Designing a nanobody against a Roseivirga N-acetyltransferase domain

The target is an N-acetyltransferase domain-containing protein from Roseivirga. The site spans several strands and their neighbouring loops, mixing charged, polar and hydrophobic side chains.

Target sequence: MESRLKSDDLGGEFQVWEGEAKVAYMMFSKPFADRIIIQHTQVDQSQKGKGLGKLLFDQMIDYATKNGLLVVPRCNFTQRMFEKYPEYRGLL

Starting nanobody: QVQLVESGGGLVQVGGSLRLSCVVSGSVAGSNRIGWYRQAPGKRREMVADINELGVARYAGSVKGRFTISRDNAKKTSYLQMNNVKPEDTGVYYCRLNGDNIYWGQGTQVTVSS

This is the structural model for those sequences.
Amino acid sequence: MESRLKSDDLGGEFQVWEGEAKVAYMMFSKPFADRIIIQHTQVDQSQKGKGLGKLLFDQMIDYATKNGLLVVPRCNFTQRMFEKYPEYRGLL
Amino acid sequence: QVQLVESGGGLVQVGGSLRLSCVVSGSVAGSNRIGWYRQAPGKRREMVADINELGVARYAGSVKGRFTISRDNAKKTSYLQMNNVKPEDTGVYYCRLNGDNIYWGQGTQVTVSS
């Protein structure tokens, strides 16, 4: 499993790869300089139960923290993760 | 090497229609998302629409109900159908692919005139 971030100034994806297959991703946009909007999280059905959603969430939290960005969670998975892990709500 | 080539731009009258195409050449590993972005003079490039390999599309609010994005995976082509165009739709339209990397086309000019 390999984590990647593919993004430019308009947004991108946090990704998880197994070989040449992208097995999970979290898509975001950057319409403003101070925040990212998390719009969709996808995990391949064959990979469910392996914690890939949490891996994407942790990658996103690290990125936002290191870059001084606020997070607007517009997908259900990300909203639930902020409810489950209240220590990160300061990024909202 | 991966290249994106847009076509179909041009002059269109207010209320008219235009169809843009983006052809992807080369090999992109894994799943990807193709989108259309536009840039008016003096403005930031903004998302218009995008679509994943399963055909699930998203639209900017300013084009929702007027534009339709689609893709043909066998032809490695994305289409943007622009209906009921408005003067604010004028700009350079760029194809963007996010997959194993981010790739951009050179753009195609759309000019909406009365």
């Amino acid at each position: 499993m390999e984590s990647r971030l593919k993004s430019d100034d308009l947004g991108g994806e946090f990704q998880v790869w197994e070989g040449e297959a992208k097995v999970a991703y979290m898509m975001f946009s950057k319409p403003f300089a101070d925040r990212i909007i998390i719009q969709h999280t996808q995990v391949d059905q064959s990979q469910k139960g392996k914690g890939l959603g949490k891996l994407l969430f942790d990658q996103m939290i690290d990125y936002a923290t290191k870059n001084g960005l606020l997070v607007v969670p517009r997908c259900n998975f990300t909203q639930r993760m902020f409810e489950k892990y209240p220590e990160y709500r300061g990024l909202l | 090497q991966v290249q994106l080539v847009e076509s179909g731009g041009g002059l269109v009258q207010v209320g008219g229609s235009l169809r843009l195409s983006c052809v992807v050449s080369g090999s992109v590993a894994g799943s990807n998302r193709i989108g259309w972005y536009r840039q008016a003079p003096g403005k930031r490039r903004e998302m218009v629409a995008d679509i994943n390999e399963l055909g699930v599309a998203r639209y900017a609010g300013s084009v929702k109900g007027r534009f339709t994005i689609s893709r043909d995976n066998a032809k490695k082509t994305s289409y943007l159908q622009m209906n009921n165009v408005k003067p604010e739709d004028t700009g350079v339209y760029y194809c963007r692919l996010n997959g194993d990397n981010i790739y951009w086309g050179q753009g195609t000019q759309v000019t909406v005139s009365s």

All structures, and the effects of every substitution, are inferred from computer predictions rather than measured. Numbering is sequential along each chain, and residues belong to the binder unless marked as the target's. Each trial modifies the running best, initially the starting nanobody.

1. Is binding better after R96A, or not? Result: Not; it is predicted to be far worse. In CDR3, R96 forms a salt bridge with target D8 and hydrogen-bonds to the backbone of target G11. Alanine can do neither, which probably explains why the variant finds no reliable placement.

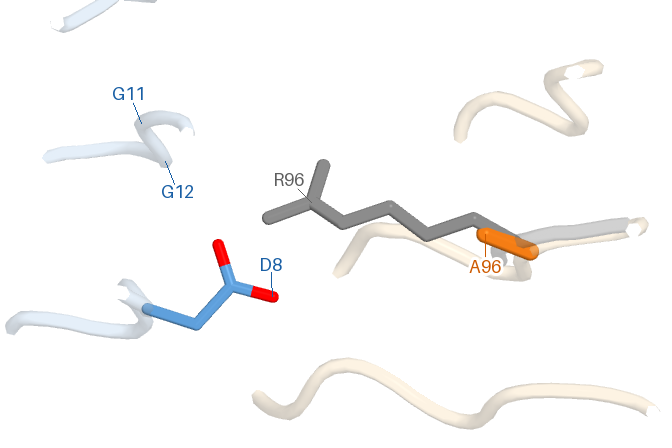
R96A on the earlier pose by target D8, G11 and G12, with the old side chain gray, the new orange and target residues blue. The close-ups each come from a single predicted structure, whose polar contacts are dashed; a bond that most other predictions lack is treated as absent in the text.

2. Say we engineer G30T+S31T+R33K into CDR1. Gain, loss, or no real change? Result: A predicted gain, and the new running best. T31 keeps its backbone hydrogen bond to target K22, adds one to that residue's backbone, and rests against target K22 and Y25. K33 still meets target M27, while T30 makes no lasting contact. Threonine's extra methyl may improve the fit at position 31, but no substitution is tested alone.

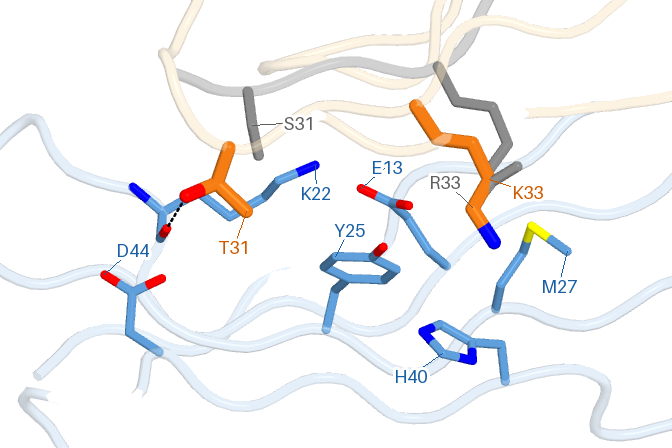
S31T+R33K with target E13, K22, Y25, M27, H40 and D44.

3. How does K33V compare with the running best in affinity? Result: It is predicted to outperform it by a wide margin, and is carried forward. Lysine lies against target M27, whereas valine contacts both target Y25 and M27, and N52 gains a hydrogen bond to target Y25. A compact hydrophobic group probably suits this aromatic and methionine patch better than a long, charged one.

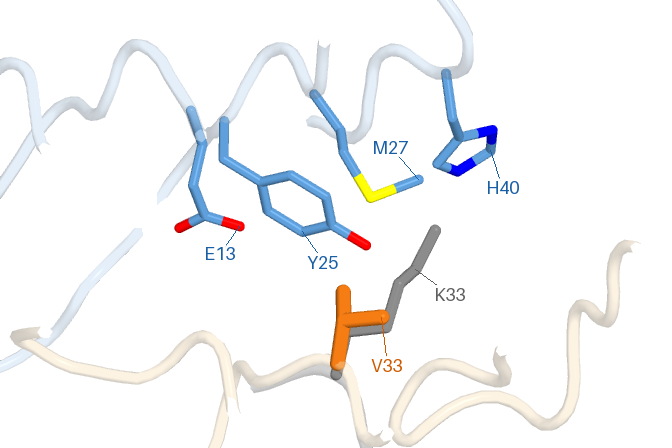
K33V with target E13, Y25, M27 and H40.

4. What does N101D do to complex formation? Result: It is predicted to leave it essentially unaffected, so N101 stays. Either side chain at this CDR3 position only grazes target K6, and the added negative charge yields no salt bridge.

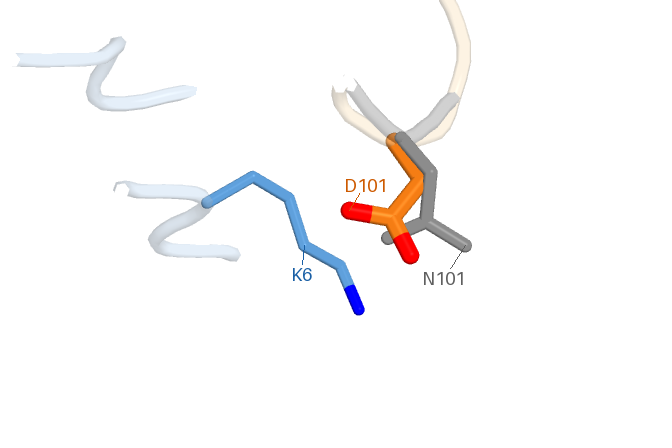
N101D beside target K6.

5. Does N32D+N101R+I102P make the binder stickier? Result: No, far less sticky in the prediction. Positions 32 and 101 remain marginal, and P102 adds target K6 to its contacts with target S7 and D8. Elsewhere, N52 loses hydrogen bonds to target Y25 and Q42, though contacts form with target H40. Proline may strain CDR3, but the contacts give no clear cause.

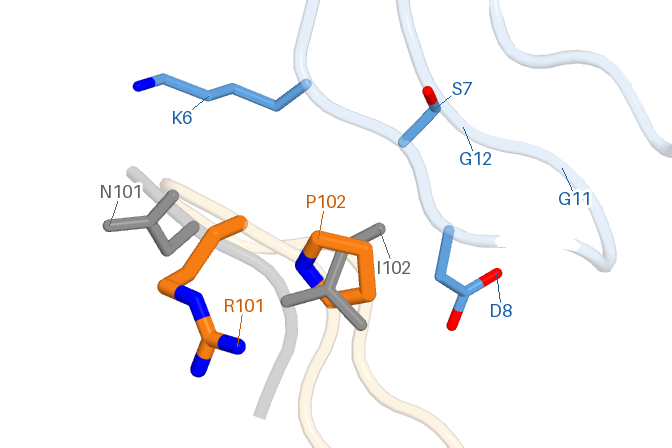
N101R+I102P with target K6, S7, D8, G11 and G12.

6. Is binding better after N52T, or not? Result: Not better; predicted binding is about unchanged, and N52 stays. Threonine gives up this CDR2 position's hydrogen bonds to target Y25 and Q42. Neighbouring E53 picks up one to target Q42, which may compensate.

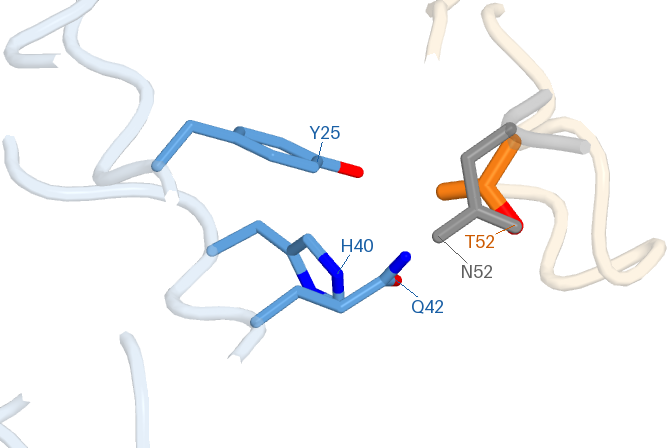
N52T with target Y25, H40 and Q42.

7. Say we introduce V33G+R58T+R96H. Gain, loss, or no real change? Result: A large predicted loss, with no dependable binding position. Gone are the valine against target Y25 and M27, the CDR2 arginine bonded to target Q39, and the arginine paired with target D8. Given trial 1, losing R96 could be enough.

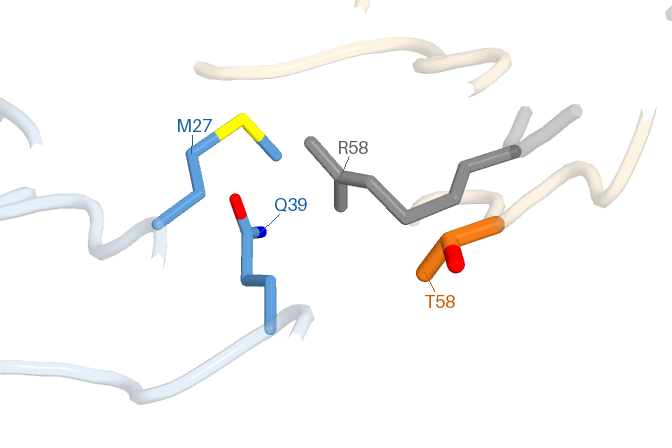
R58T with target M27 and Q39.

8. How does L54V compare with the running best in affinity? Result: The two are predicted to match closely, and L54 stays. Both residues merely brush target Q42, so shortening this CDR2 side chain seems to cost little.

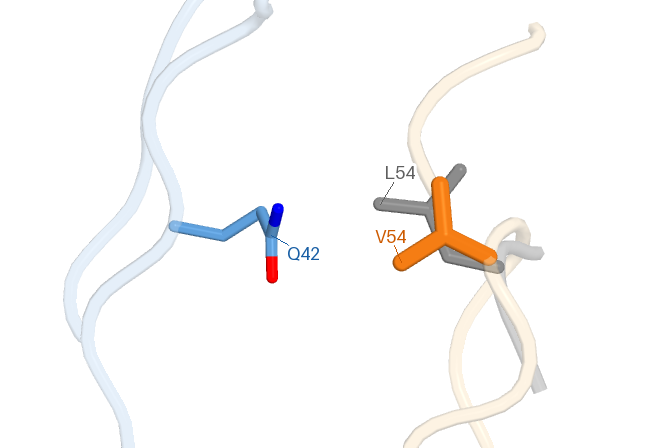
L54V beside target Q42.

9. How does T30V+R58F+G99S affect complex formation? Result: It is predicted to be favoured, and this becomes the running best. F58 gives up arginine's hydrogen bond to target Q39 but lies against target Q39 and R74, while D50 gains hydrogen bonds to target Q39 and H40. S99 preserves backbone bonds to target Q15 and K22, and V30 has no stable partner. An aromatic ring may suit target R74 better than another positive charge, though the credit cannot be divided.

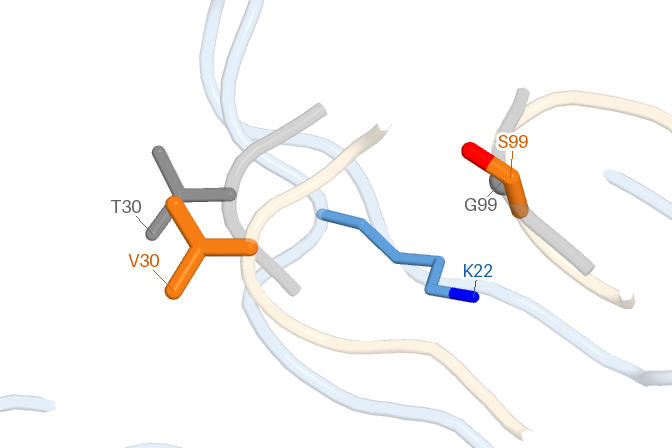
T30V+G99S with target K22.

10. Does R96P make the binder stickier? Result: No, it is predicted to be far less sticky, and cannot be placed reliably. Like alanine, proline cannot replace arginine's bonds to target D8 and G11, and it may also distort the backbone.

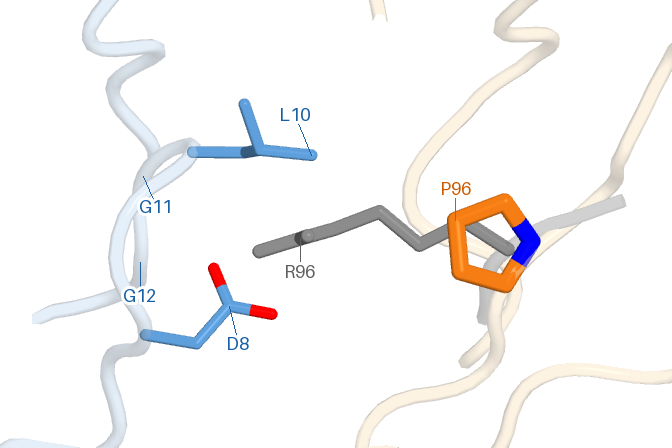
R96P on the earlier pose, with target D8, L10, G11 and G12.

11. Is binding better after N98L, or not? Result: Not better; computed binding is much the same, so N98 stays. Leucine in CDR3 settles against target G12, E13 and M27, which asparagine only skims. More contact need not mean a better design.

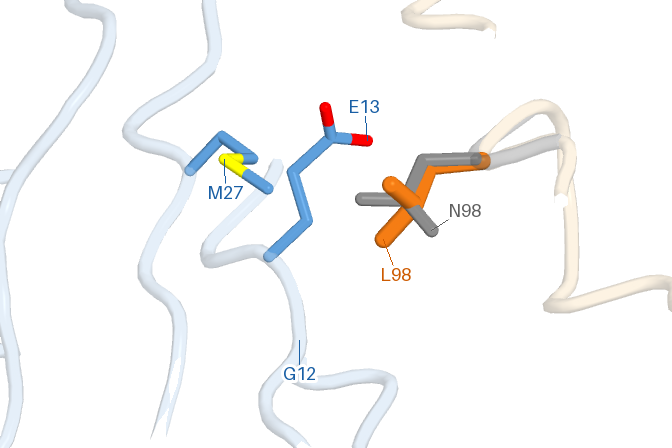
N98L with target G12, E13 and M27.

12. Say we build N52Q+E53F+F58D into CDR2. Gain, loss, or no real change? Result: A large predicted loss. Q52 hydrogen-bonds to target Y25 and H40, but F53 loses glutamate's hold on target Y25, and D58 loses the ring's packing against target Q39 and R74. D50 also releases target Q39. Together, these losses probably outweigh what Q52 adds.

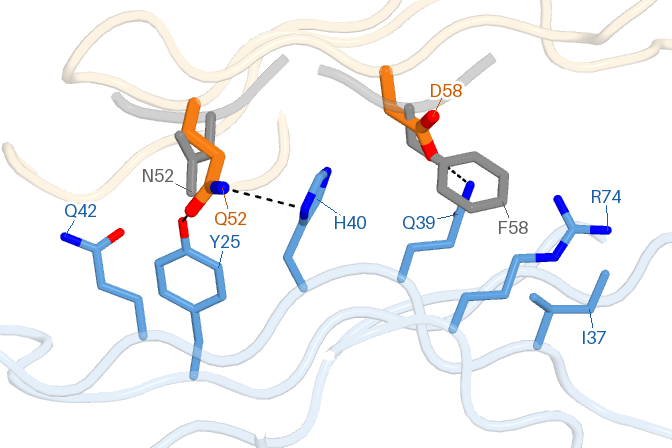
N52Q+F58D with target Y25, I37, Q39, H40, Q42 and R74.

13. How does T31D+N52M+R96T compare with the running best in affinity? Result: It is predicted to fall far short, with no trustworthy arrangement of the complex. The replaced residues hydrogen-bond to target K22, Y25 and G11 respectively. Losing R96, and with it the salt bridge to target D8, is again a likely contributor.

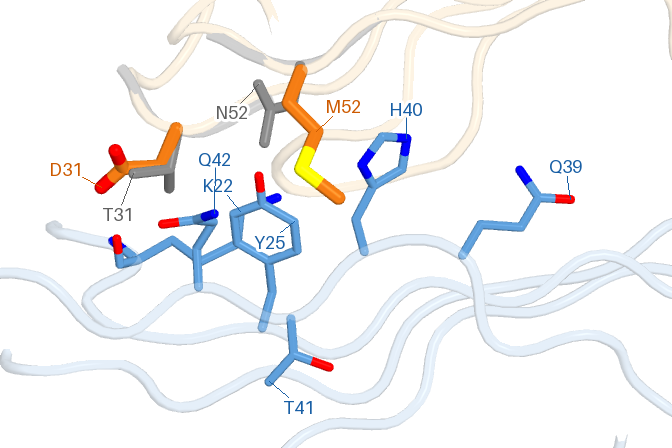
T31D+N52M on the earlier pose, near target K22, Y25, H40 and Q42.

14. What does D50E+F58L+R96A do to complex formation? Result: It is predicted to be strongly disfavoured, and the binder's position becomes uncertain. The CDR2 substitutions alter the partners of target Q39, H40 and R74. Because R96A is so damaging alone, this says little about the other two.

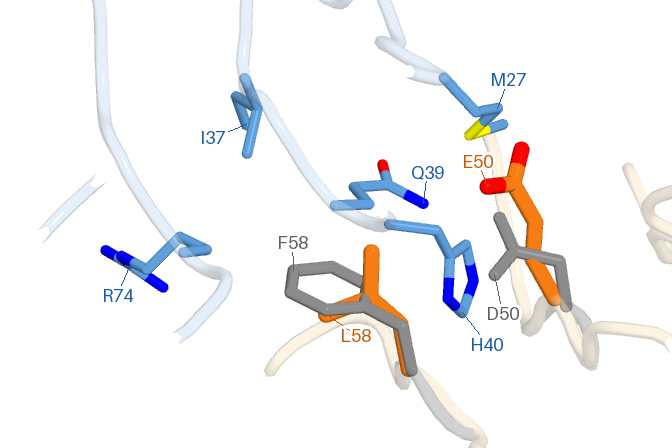
D50E+F58L on the earlier pose, with target M27, I37, Q39, H40 and R74.

15. Does T31D+N52Q+S99D make the binder stickier? Result: No, far less sticky as modelled, with no convincing placement although R96 remains. T31 and S99 both bond to target K22 through their backbones, and N52 bonds to target Y25. Aspartates may be costly to bury here, even near a lysine, but the cause is unresolved.

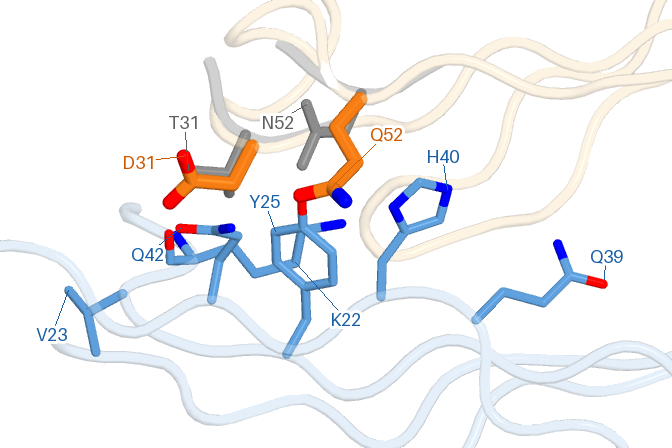
T31D+N52Q on the earlier pose, near target K22, Y25, H40 and Q42.

16. Is binding better after T31D+N98R+D100S, or not? Result: Not; it is predicted to be worse. R98 adds hydrogen bonds to the backbones of target G12 and F28, and S100 still touches target W17. However, D31 loses its packing on target Y25 and sits near target D44, where like charges may repel. D50 also loses its bonds to target Q39 and H40.

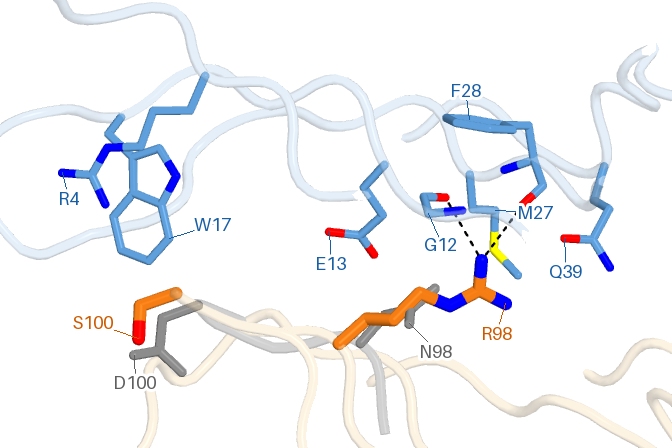
N98R+D100S near target G12, E13, W17, M27 and F28.

17. Say we engineer in D50Q+N98H+S99Y. Gain, loss, or no real change? Result: A predicted loss. H98 meets target G12 and M27, and Y99 leans on target W17 while keeping its backbone bonds. Q50 retains target Q39, but both it and V33 lose their hold on target H40, which may matter more than the added packing.

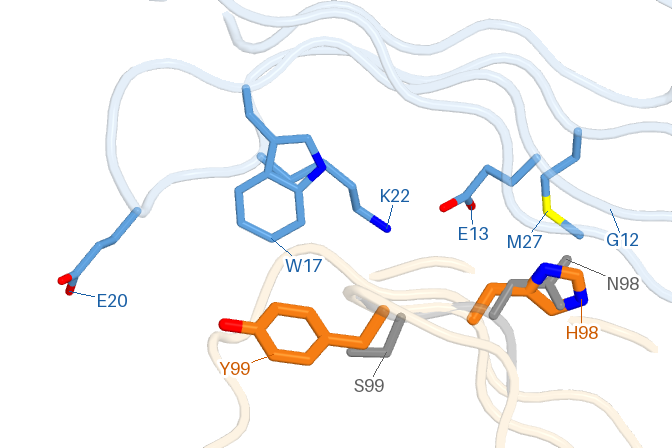
N98H+S99Y with target G12, E13, W17, E20, K22 and M27.

18. How does V33L+N98H+D100W compare with the running best in affinity? Result: It is predicted to fall far short, with no reliable binding position. Larger side chains replace V33, against target Y25, M27 and H40, and D100, against target W17. Crowding is plausible, but no single substitution can be blamed.

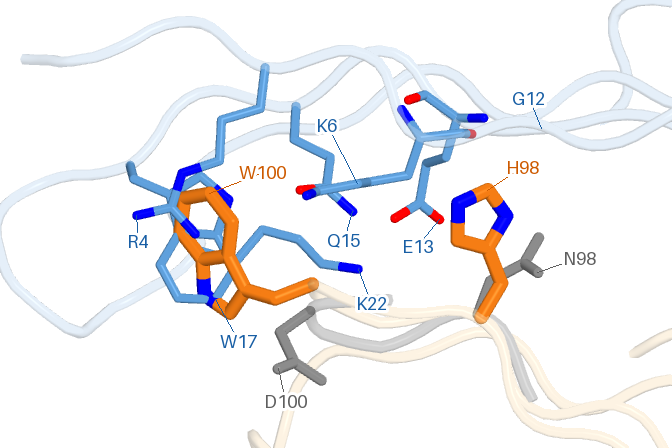
N98H+D100W on the earlier pose, near target G12, E13, Q15, W17 and K22.

The overall best comes from trial 9. It carries G30V+S31T+R33V+R58F+G99S relative to the start and is predicted to bind far better.

Final sequence: QVQLVESGGGLVQVGGSLRLSCVVSGSVAVTNVIGWYRQAPGKRREMVADINELGVAFYAGSVKGRFTISRDNAKKTSYLQMNNVKPEDTGVYYCRLNSDNIYWGQGTQVTVSS

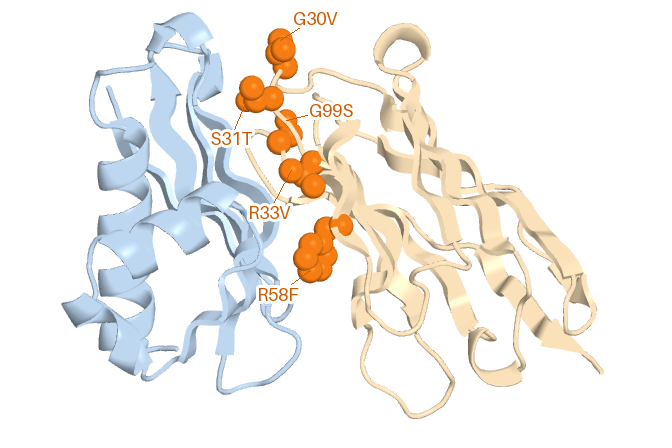
The final complex, with the target pale blue, the binder pale orange and side chains that differ from the start as orange spheres.

For this target, the predictions favour arginine at position 96, bonded to target D8 and G11, and compact, hydrophobic valine at 33, against target Y25, M27 and H40. With less certainty, since the evidence comes from combined substitutions, they favour threonine at 31, aspartate at 50 for target Q39 and H40, phenylalanine at 58 by target R74, and a small neutral residue at 99. Framework Y37, R44, R45 and W104 surround target L10, though none is tested.

Single substitutions at 52, 54, 98 and 101 bring little predicted change. The predictions argue most clearly against replacing R96. They also disfavour the combinations that put aspartate at 31 or proline at 102, strip CDR2 of its contacts, or add bulk at both 33 and 100.